Interviewer: How does a nanobody grip a patch of leucine, valine and aromatic side chains while also satisfying the polar groups around it? That is the problem posed by this site on a STAS/SEC14 domain-containing protein from Bacteroidota.

The target sequence is: MIHQIDTTDNIVAFRALAEVTKDDFLTAVVPAVEHLVKQTNEINFLLVLDTDIKNFTAGAWLQDALLGLKHLGKWNRAAIVTDSEDIISFTNGFSYVVPGEFHGFKKEAFNKALNWVEGNINLPAN

The starting nanobody is: QWQLVESGGGLVQAGGSLRLSCTASGRISRNSLTGWYRQTAGNEREWVAFITFFGPKIYADSVKGRFTISRDNAKNTVYLQMNSLKPEDTAVYYCARIEADTEYDTLLLYWGQGTPVTVSS

The predicted pose of the binder on its target:
Amino acid sequence: MIHQIDTTDNIVAFRALAEVTKDDFLTAVVPAVEHLVKQTNEINFLLVLDTDIKNFTAGAWLQDALLGLKHLGKWNRAAIVTDSEDIISFTNGFSYVVPGEFHGFKKEAFNKALNWVEGNINLPAN
Amino acid sequence: QWQLVESGGGLVQAGGSLRLSCTASGRISRNSLTGWYRQTAGNEREWVAFITFFGPKIYADSVKGRFTISRDNAKNTVYLQMNSLKPEDTAVYYCARIEADTEYDTLLLYWGQGTPVTVSS
């Protein structure tokens, strides 16, 4: 199950709970991203993985979902909030493929991730 | 057309080592990740290790300290040195490559055909 989180107008944010498919995620995310691009011409994005999706392959469908994203030149800041070190490491590596900043955060750092995506703070350079 | 070719798989005893290779047949983007997934029967592929074009490396927790990823850009080849192998490392290992298209609109994903690795006790 996936919920949109209430945020400022310059970002879109979601929480993934329990079981969610890649298609369910993209179905929720794509319309919101398209709308955000029309309003601000850039994509600031937050995703919270609020539970361990079943087994290690949960990170695999997220990797596939990220690979299916479009408008890569418009992505500005993307945060994945999770306690999975593997997902955090993969997300951070993604910054080397695309011009936007992709960063993983631990769940305890949710407020830091949110403030960063909103543009209120900066992170150290790689 | 673009291909990824894996080699180096085989049968090895626990505690042994193997070196996997992944050679690309086309041009390599500087904005790319190349690396490895693995898959056991009846399970989804799991991520193992990736290397960026400029050298930063990332590893899954299950292989840190035992596996080393490296690259030879002159040969368009990425290597996975697998040491201290355990029976649970038994899988088909797939080379994978992720890169942005030239206009940064979408990602391109390439897969190899897989190379089997069996670690016997």

Designer: All structures and binding changes here come from computational prediction, with nothing measured in a lab. Numbering runs sequentially along each chain, without an antibody scheme. The nanobody uses all three CDR loops and some framework to cover target helices bearing Leu67, Phe90, Tyr96 and Val97. Each variant is built on the best design so far, the reference.

Interviewer: How does T52S compare with the starting design in affinity?

Designer: It is predicted to outperform it by a wide margin, and becomes the reference. In CDR2, Ser52 rests against target Tyr96 as threonine does, but with one methyl group fewer. Binder Ile58 gains contact with target Phe90 and Gly93, though binder Tyr37 loses its hydrogen bond to target Gln63. The smaller residue may let CDR2 settle closer to the helix.

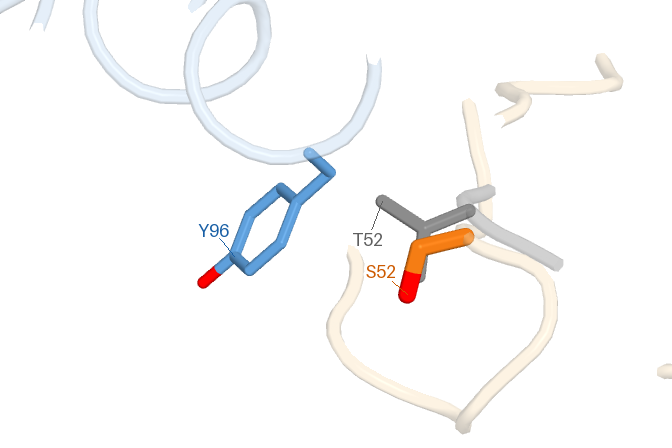
T52S beside target Tyr96, with the old side chain gray, the new one orange and target residues blue. Each close-up shows one of several predicted models, with close polar atoms joined by dashes; the text goes by what most predictions agree on, which may be fewer bonds.

Interviewer: Which direction does affinity move with Y104G+D105N?

Designer: Sharply downward, in the prediction. In the reference, these CDR3 residues form backbone hydrogen bonds with target His71, Leu72 and Gly73, and Tyr104 lies against target Pro99. The variant has no reliable placement. Glycine could loosen the backbone pairing, but the two edits cannot be separated.

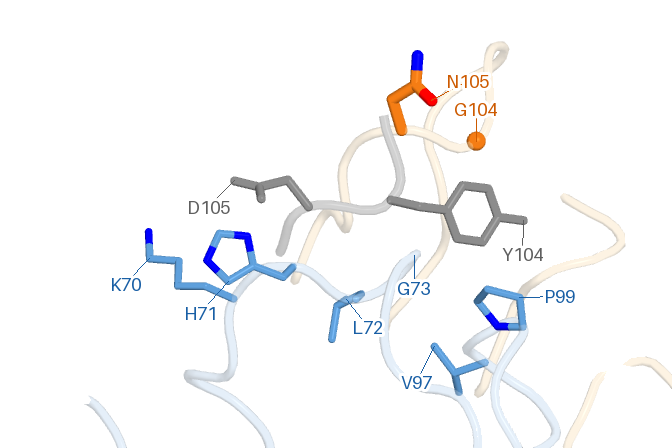
Y104G+D105N overlaid on the reference pose, near target His71, Leu72, Gly73 and Pro99.

Interviewer: Is I98A+L107S a stronger binder?

Designer: No, it is modelled as far weaker, with no dependable bound arrangement. In the reference's CDR3, Ile98 touches target Leu67 and Val97, while Leu107 sits among target Leu67, Leu72 and Phe94. Shortening both, and making one polar, probably leaves that greasy surface poorly covered.

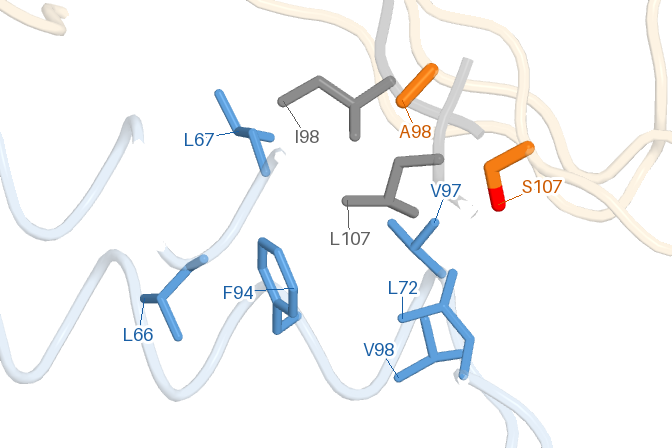
I98A+L107S superimposed on the reference pose, with target Leu67, Leu72, Phe94 and Val97.

Interviewer: Does S52I improve binding, or is it a liability?

Designer: It's a severe predicted liability. Ser52 fits against target Tyr96, whereas the isoleucine variant cannot be placed with confidence. Isoleucine and threonine both branch next to the backbone and both trail serine, which suggests a cramped spot.

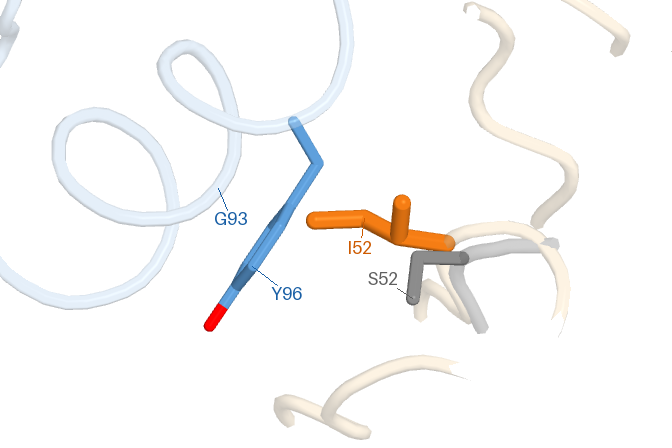
S52I laid onto the reference pose, beside target Gly93 and Tyr96.

Interviewer: Does S32Y retain less affinity than the reference?

Designer: Yes, much less is expected. Ser32 in CDR1 only grazes target Tyr96 and Val97, and with tyrosine the binding geometry becomes uncertain. A light contact need not mean spare room, and the ring may simply not fit.

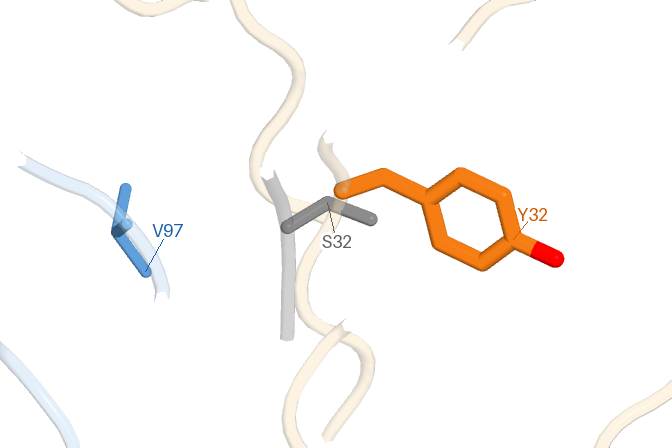
S32Y overlaid on the reference pose, next to target Val97.

Interviewer: Does P56R bind more tightly or more loosely?

Designer: Neither; it is predicted to bind about as well, so Pro56 stays. Arginine at this CDR2 position keeps proline's contact with target Tyr96 and adds a hydrogen bond to it. The cost of ordering a flexible side chain may cancel that gain.

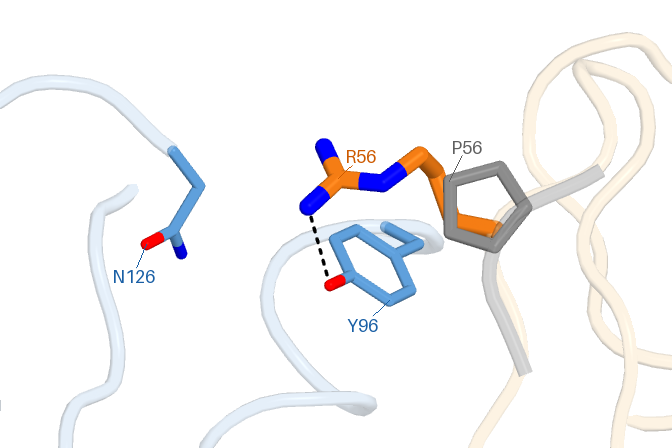
P56R with target Tyr96 and Asn126.

Interviewer: How does D105I+L109V compare with the reference?

Designer: It falls far short in computed affinity, and no trustworthy complex emerges. In the reference's CDR3, Asp105 pairs its backbone with target His71 and Leu72, and its side chain hydrogen-bonds to the His71 backbone, which isoleucine's cannot do. Binder Leu109 only brushes target Leu67. The lost polar bond is a plausible cause, though neither edit is tested alone.

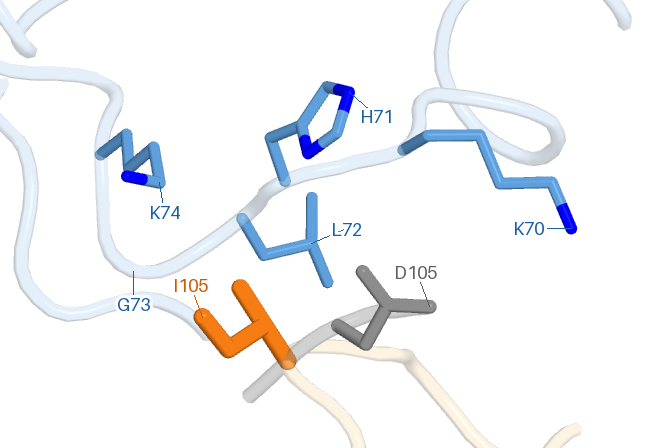
D105I superimposed on the reference pose, beside target residues Lys70 through Lys74.

Interviewer: Which way does affinity go with N31W?

Designer: Downward, by prediction. In CDR1, tryptophan keeps asparagine's contact with target Val97 and also reaches Pro99, but binder Asp105 loses its backbone hydrogen bond with target Leu72. Accommodating the ring may disturb CDR3. Binder Glu44 also moves away from the like charge of target Asp64, which apparently does not compensate.

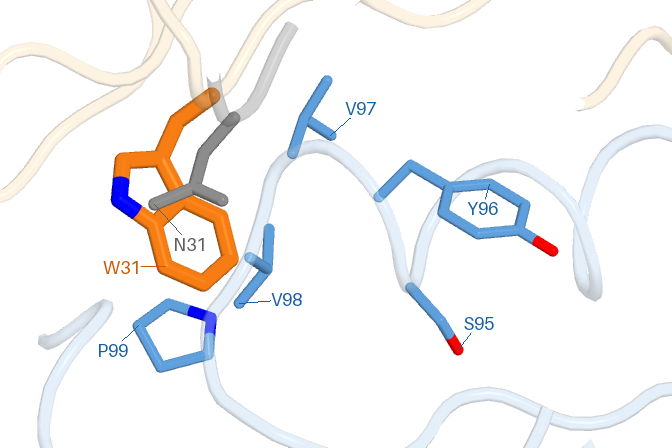
N31W alongside target residues Ser95 through Pro99.

Interviewer: Is S52T+L109V a stronger binder?

Designer: No, it is predicted to be weaker. Thr52 still meets target Tyr96, Val109 sits more firmly on target Leu67, and binder Phe50 gains target Phe90. However, binder Ile58 loses Phe90, and binder Asn31 loses target Val97. That fits the earlier preference for serine, while leaving valine's own effect unresolved.

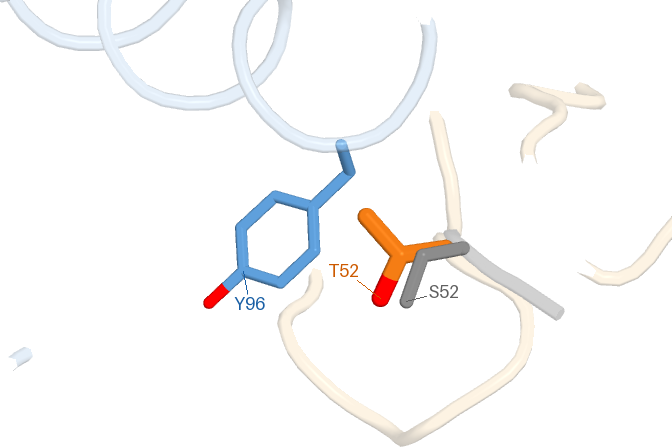
The S52T edit beside target Tyr96.

Interviewer: Does S32A help binding, or is it a liability?

Designer: It's a liability in the modelling. Alanine keeps only a faint touch on target Val97. Binder Asn31 loses Val97, and binder Tyr104 loses its backbone bond with target Leu72, although binder Asp105 gains contacts with His71 and Leu72 there. Serine's hydroxyl may help hold CDR1 in shape.

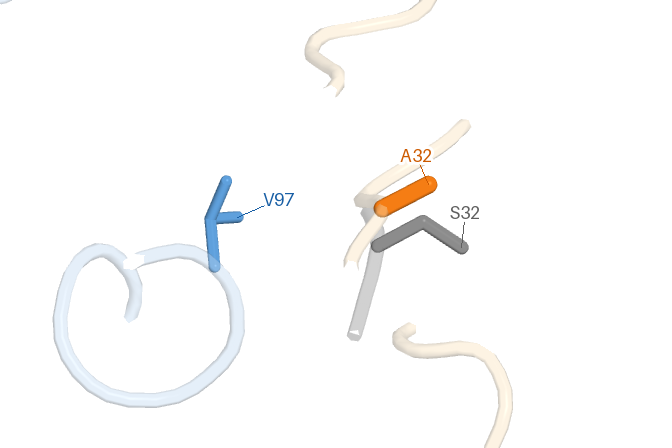
S32A next to target Val97.

Interviewer: Does S32N+Y59D retain less affinity?

Designer: Yes, it is expected to retain less. Asn32 skims target Val97, and Asp59 in CDR2, like the tyrosine it replaces, hardly reaches target Ser89. Binder Asn31 again loses Val97. Either edit could be responsible, but every variant replacing Ser32 so far trails the reference.

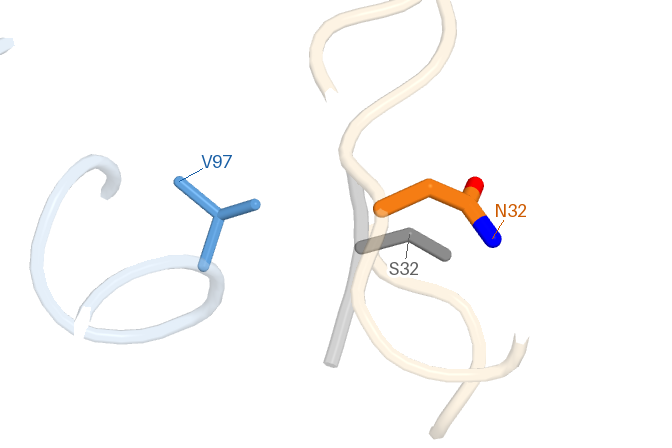
The S32N edit near target Val97.

Interviewer: Does N31R+F53Y bind more tightly or more loosely?

Designer: More tightly, the prediction says, and it becomes the reference. Arg31 keeps the contact with target Val97 and adds a hydrogen bond to the backbone of target Val98. Arginine suits such an edge, having a nonpolar stem and a tip that donates hydrogen bonds. Position 53 in CDR2 has no steady target contact with either ring, but an indirect contribution remains possible.

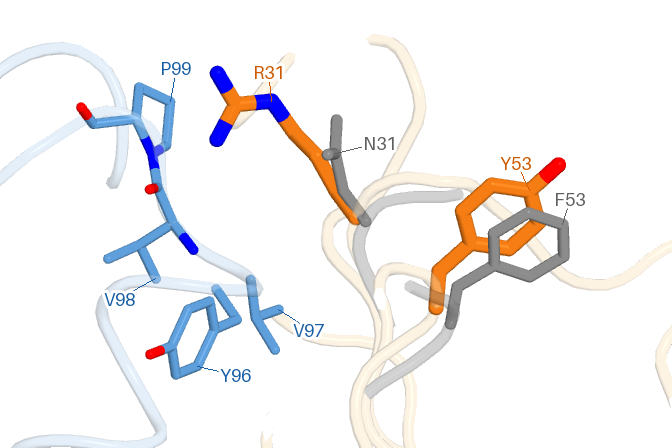
N31R+F53Y with target Tyr96, Val97, Val98 and Pro99.

Interviewer: How does T34M+T106G compare with this reference?

Designer: Its predicted affinity falls far short, and its position on the target is unresolved. In the reference, Thr34 in CDR1 makes no consistent target contact, while Thr106 in CDR3 leans on target Lys70. Methionine might disturb the nanobody's own packing, glycine might slacken CDR3, or both.

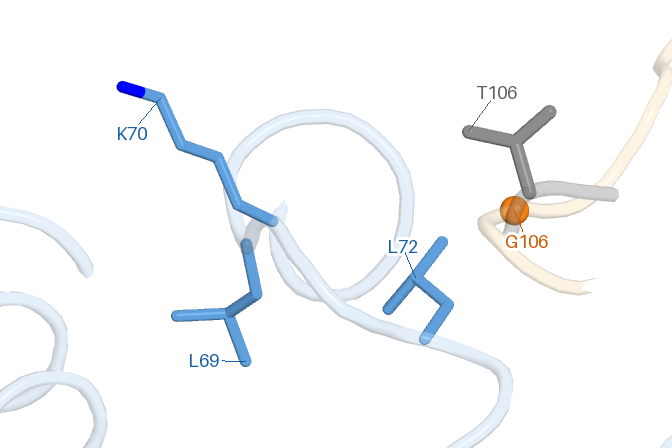
The T106G edit near target Leu69, Lys70 and Leu72.

Interviewer: Which direction does affinity move with T106P?

Designer: Steeply downward, as computed, with no convincing bound pose. Proline replaces the threonine that meets target Lys70, removes a backbone hydrogen bond donor and restricts the chain's shape. It could thereby misalign the binder's neighbouring Asp105 and Leu107.

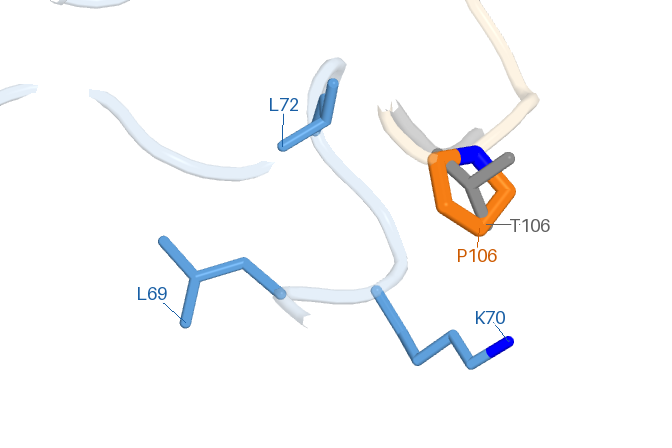
T106P laid onto the reference pose, with target Leu69, Lys70 and Leu72.

Interviewer: Is S52T+P56R a stronger binder?

Designer: No, it is modelled as much weaker. Both positions still touch target Tyr96, and Arg56 hydrogen-bonds to it. Yet binder Tyr104 loses its backbone bonds with target Leu72 and Gly73 and its contact with Pro99, while binder Asp105 gains contacts nearby. Since P56R alone is neutral in an earlier background, threonine is the likelier cause.

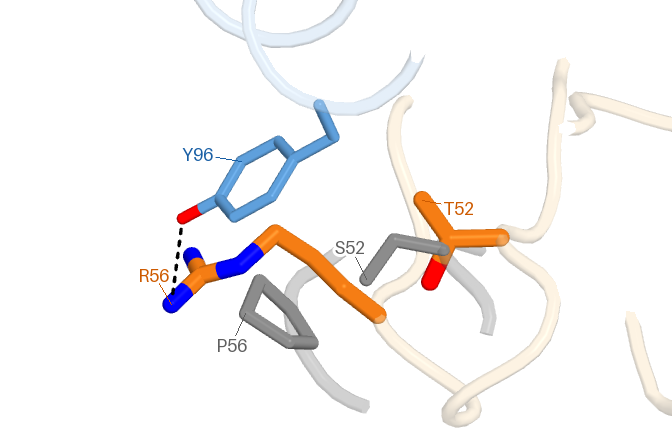
S52T+P56R around target Tyr96.

Interviewer: Does T102L+T106Q improve binding, or is it a liability?

Designer: It improves predicted binding, and both CDR3 edits are kept. Thr102 has no steady target contact, whereas Leu102 lies against target Leu72 and Pro99. Gln106 only brushes target Lys70 and Leu72, and binder Asp105 now rests on Lys70. Framework Tyr37 and Trp47 gain hydrogen bonds to target Gln63 and the Asp86 backbone, respectively, while binder Arg31 and Tyr104 lose theirs to target Val98 and Leu72. Added hydrophobic coverage may explain the gain, but the credit belongs to the pair.

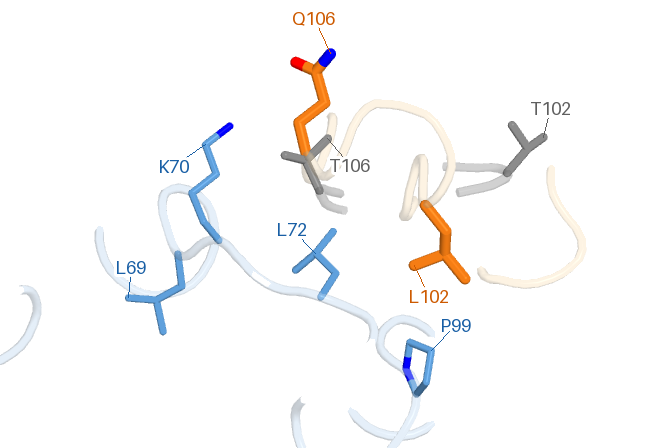
T102L+T106Q with target Leu69, Lys70, Leu72 and Pro99.

Interviewer: Which design ranks highest overall?

Designer: The one carrying N31R+T52S+F53Y+T102L+T106Q. It is predicted to bind far better than the start, with a confidently modelled interface.

Its sequence is: QWQLVESGGGLVQAGGSLRLSCTASGRISRRSLTGWYRQTAGNEREWVAFISYFGPKIYADSVKGRFTISRDNAKNTVYLQMNSLKPEDTAVYYCARIEADLEYDQLLLYWGQGTPVTVSS

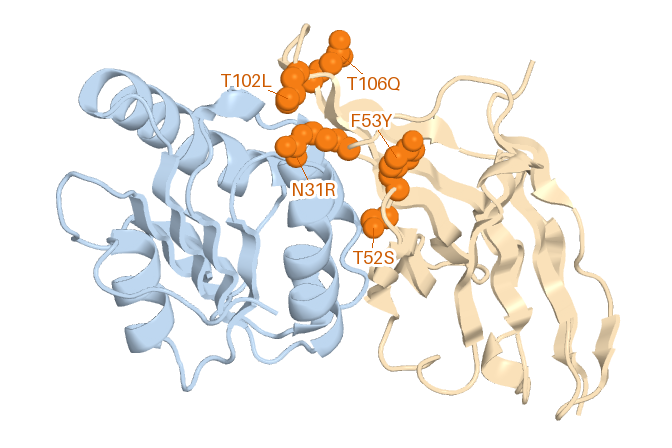
The whole final complex, with the target pale blue, the binder pale orange and side chains that differ from the start as orange spheres.

Interviewer: What does this target want from a binder?

Designer: The predictions favor broad hydrophobic coverage. Binder Leu107 and Leu109 cover target Leu67, with Leu107 also reaching Leu72 and Phe94. Binder Trp47, Phe50, Ile58 and Ile98 gather around target Phe90, and binder Leu33 meets target Gly93, Tyr96 and Val97. Binder Asp105 supplies hydrogen bonds to the target backbone at His71 and Leu72.

They also favor small serines at binder positions 52 and 32, near target Tyr96 and Val97. Arg31 with Tyr53, and Leu102 with Gln106, are favored as pairs, with arginine's long chain and leucine's nonpolar one reaching target Pro99. Position 56 accepts proline or arginine.

They argue against branching at 52, replacing Ser32, tryptophan at 31, proline at 106, and shrinking Ile98 and Leu107 together. Glycine in CDR3 also looks risky, though it appears only alongside other edits. An extra contact alone does not ensure better predicted binding, because the rest of the interface can shift with it.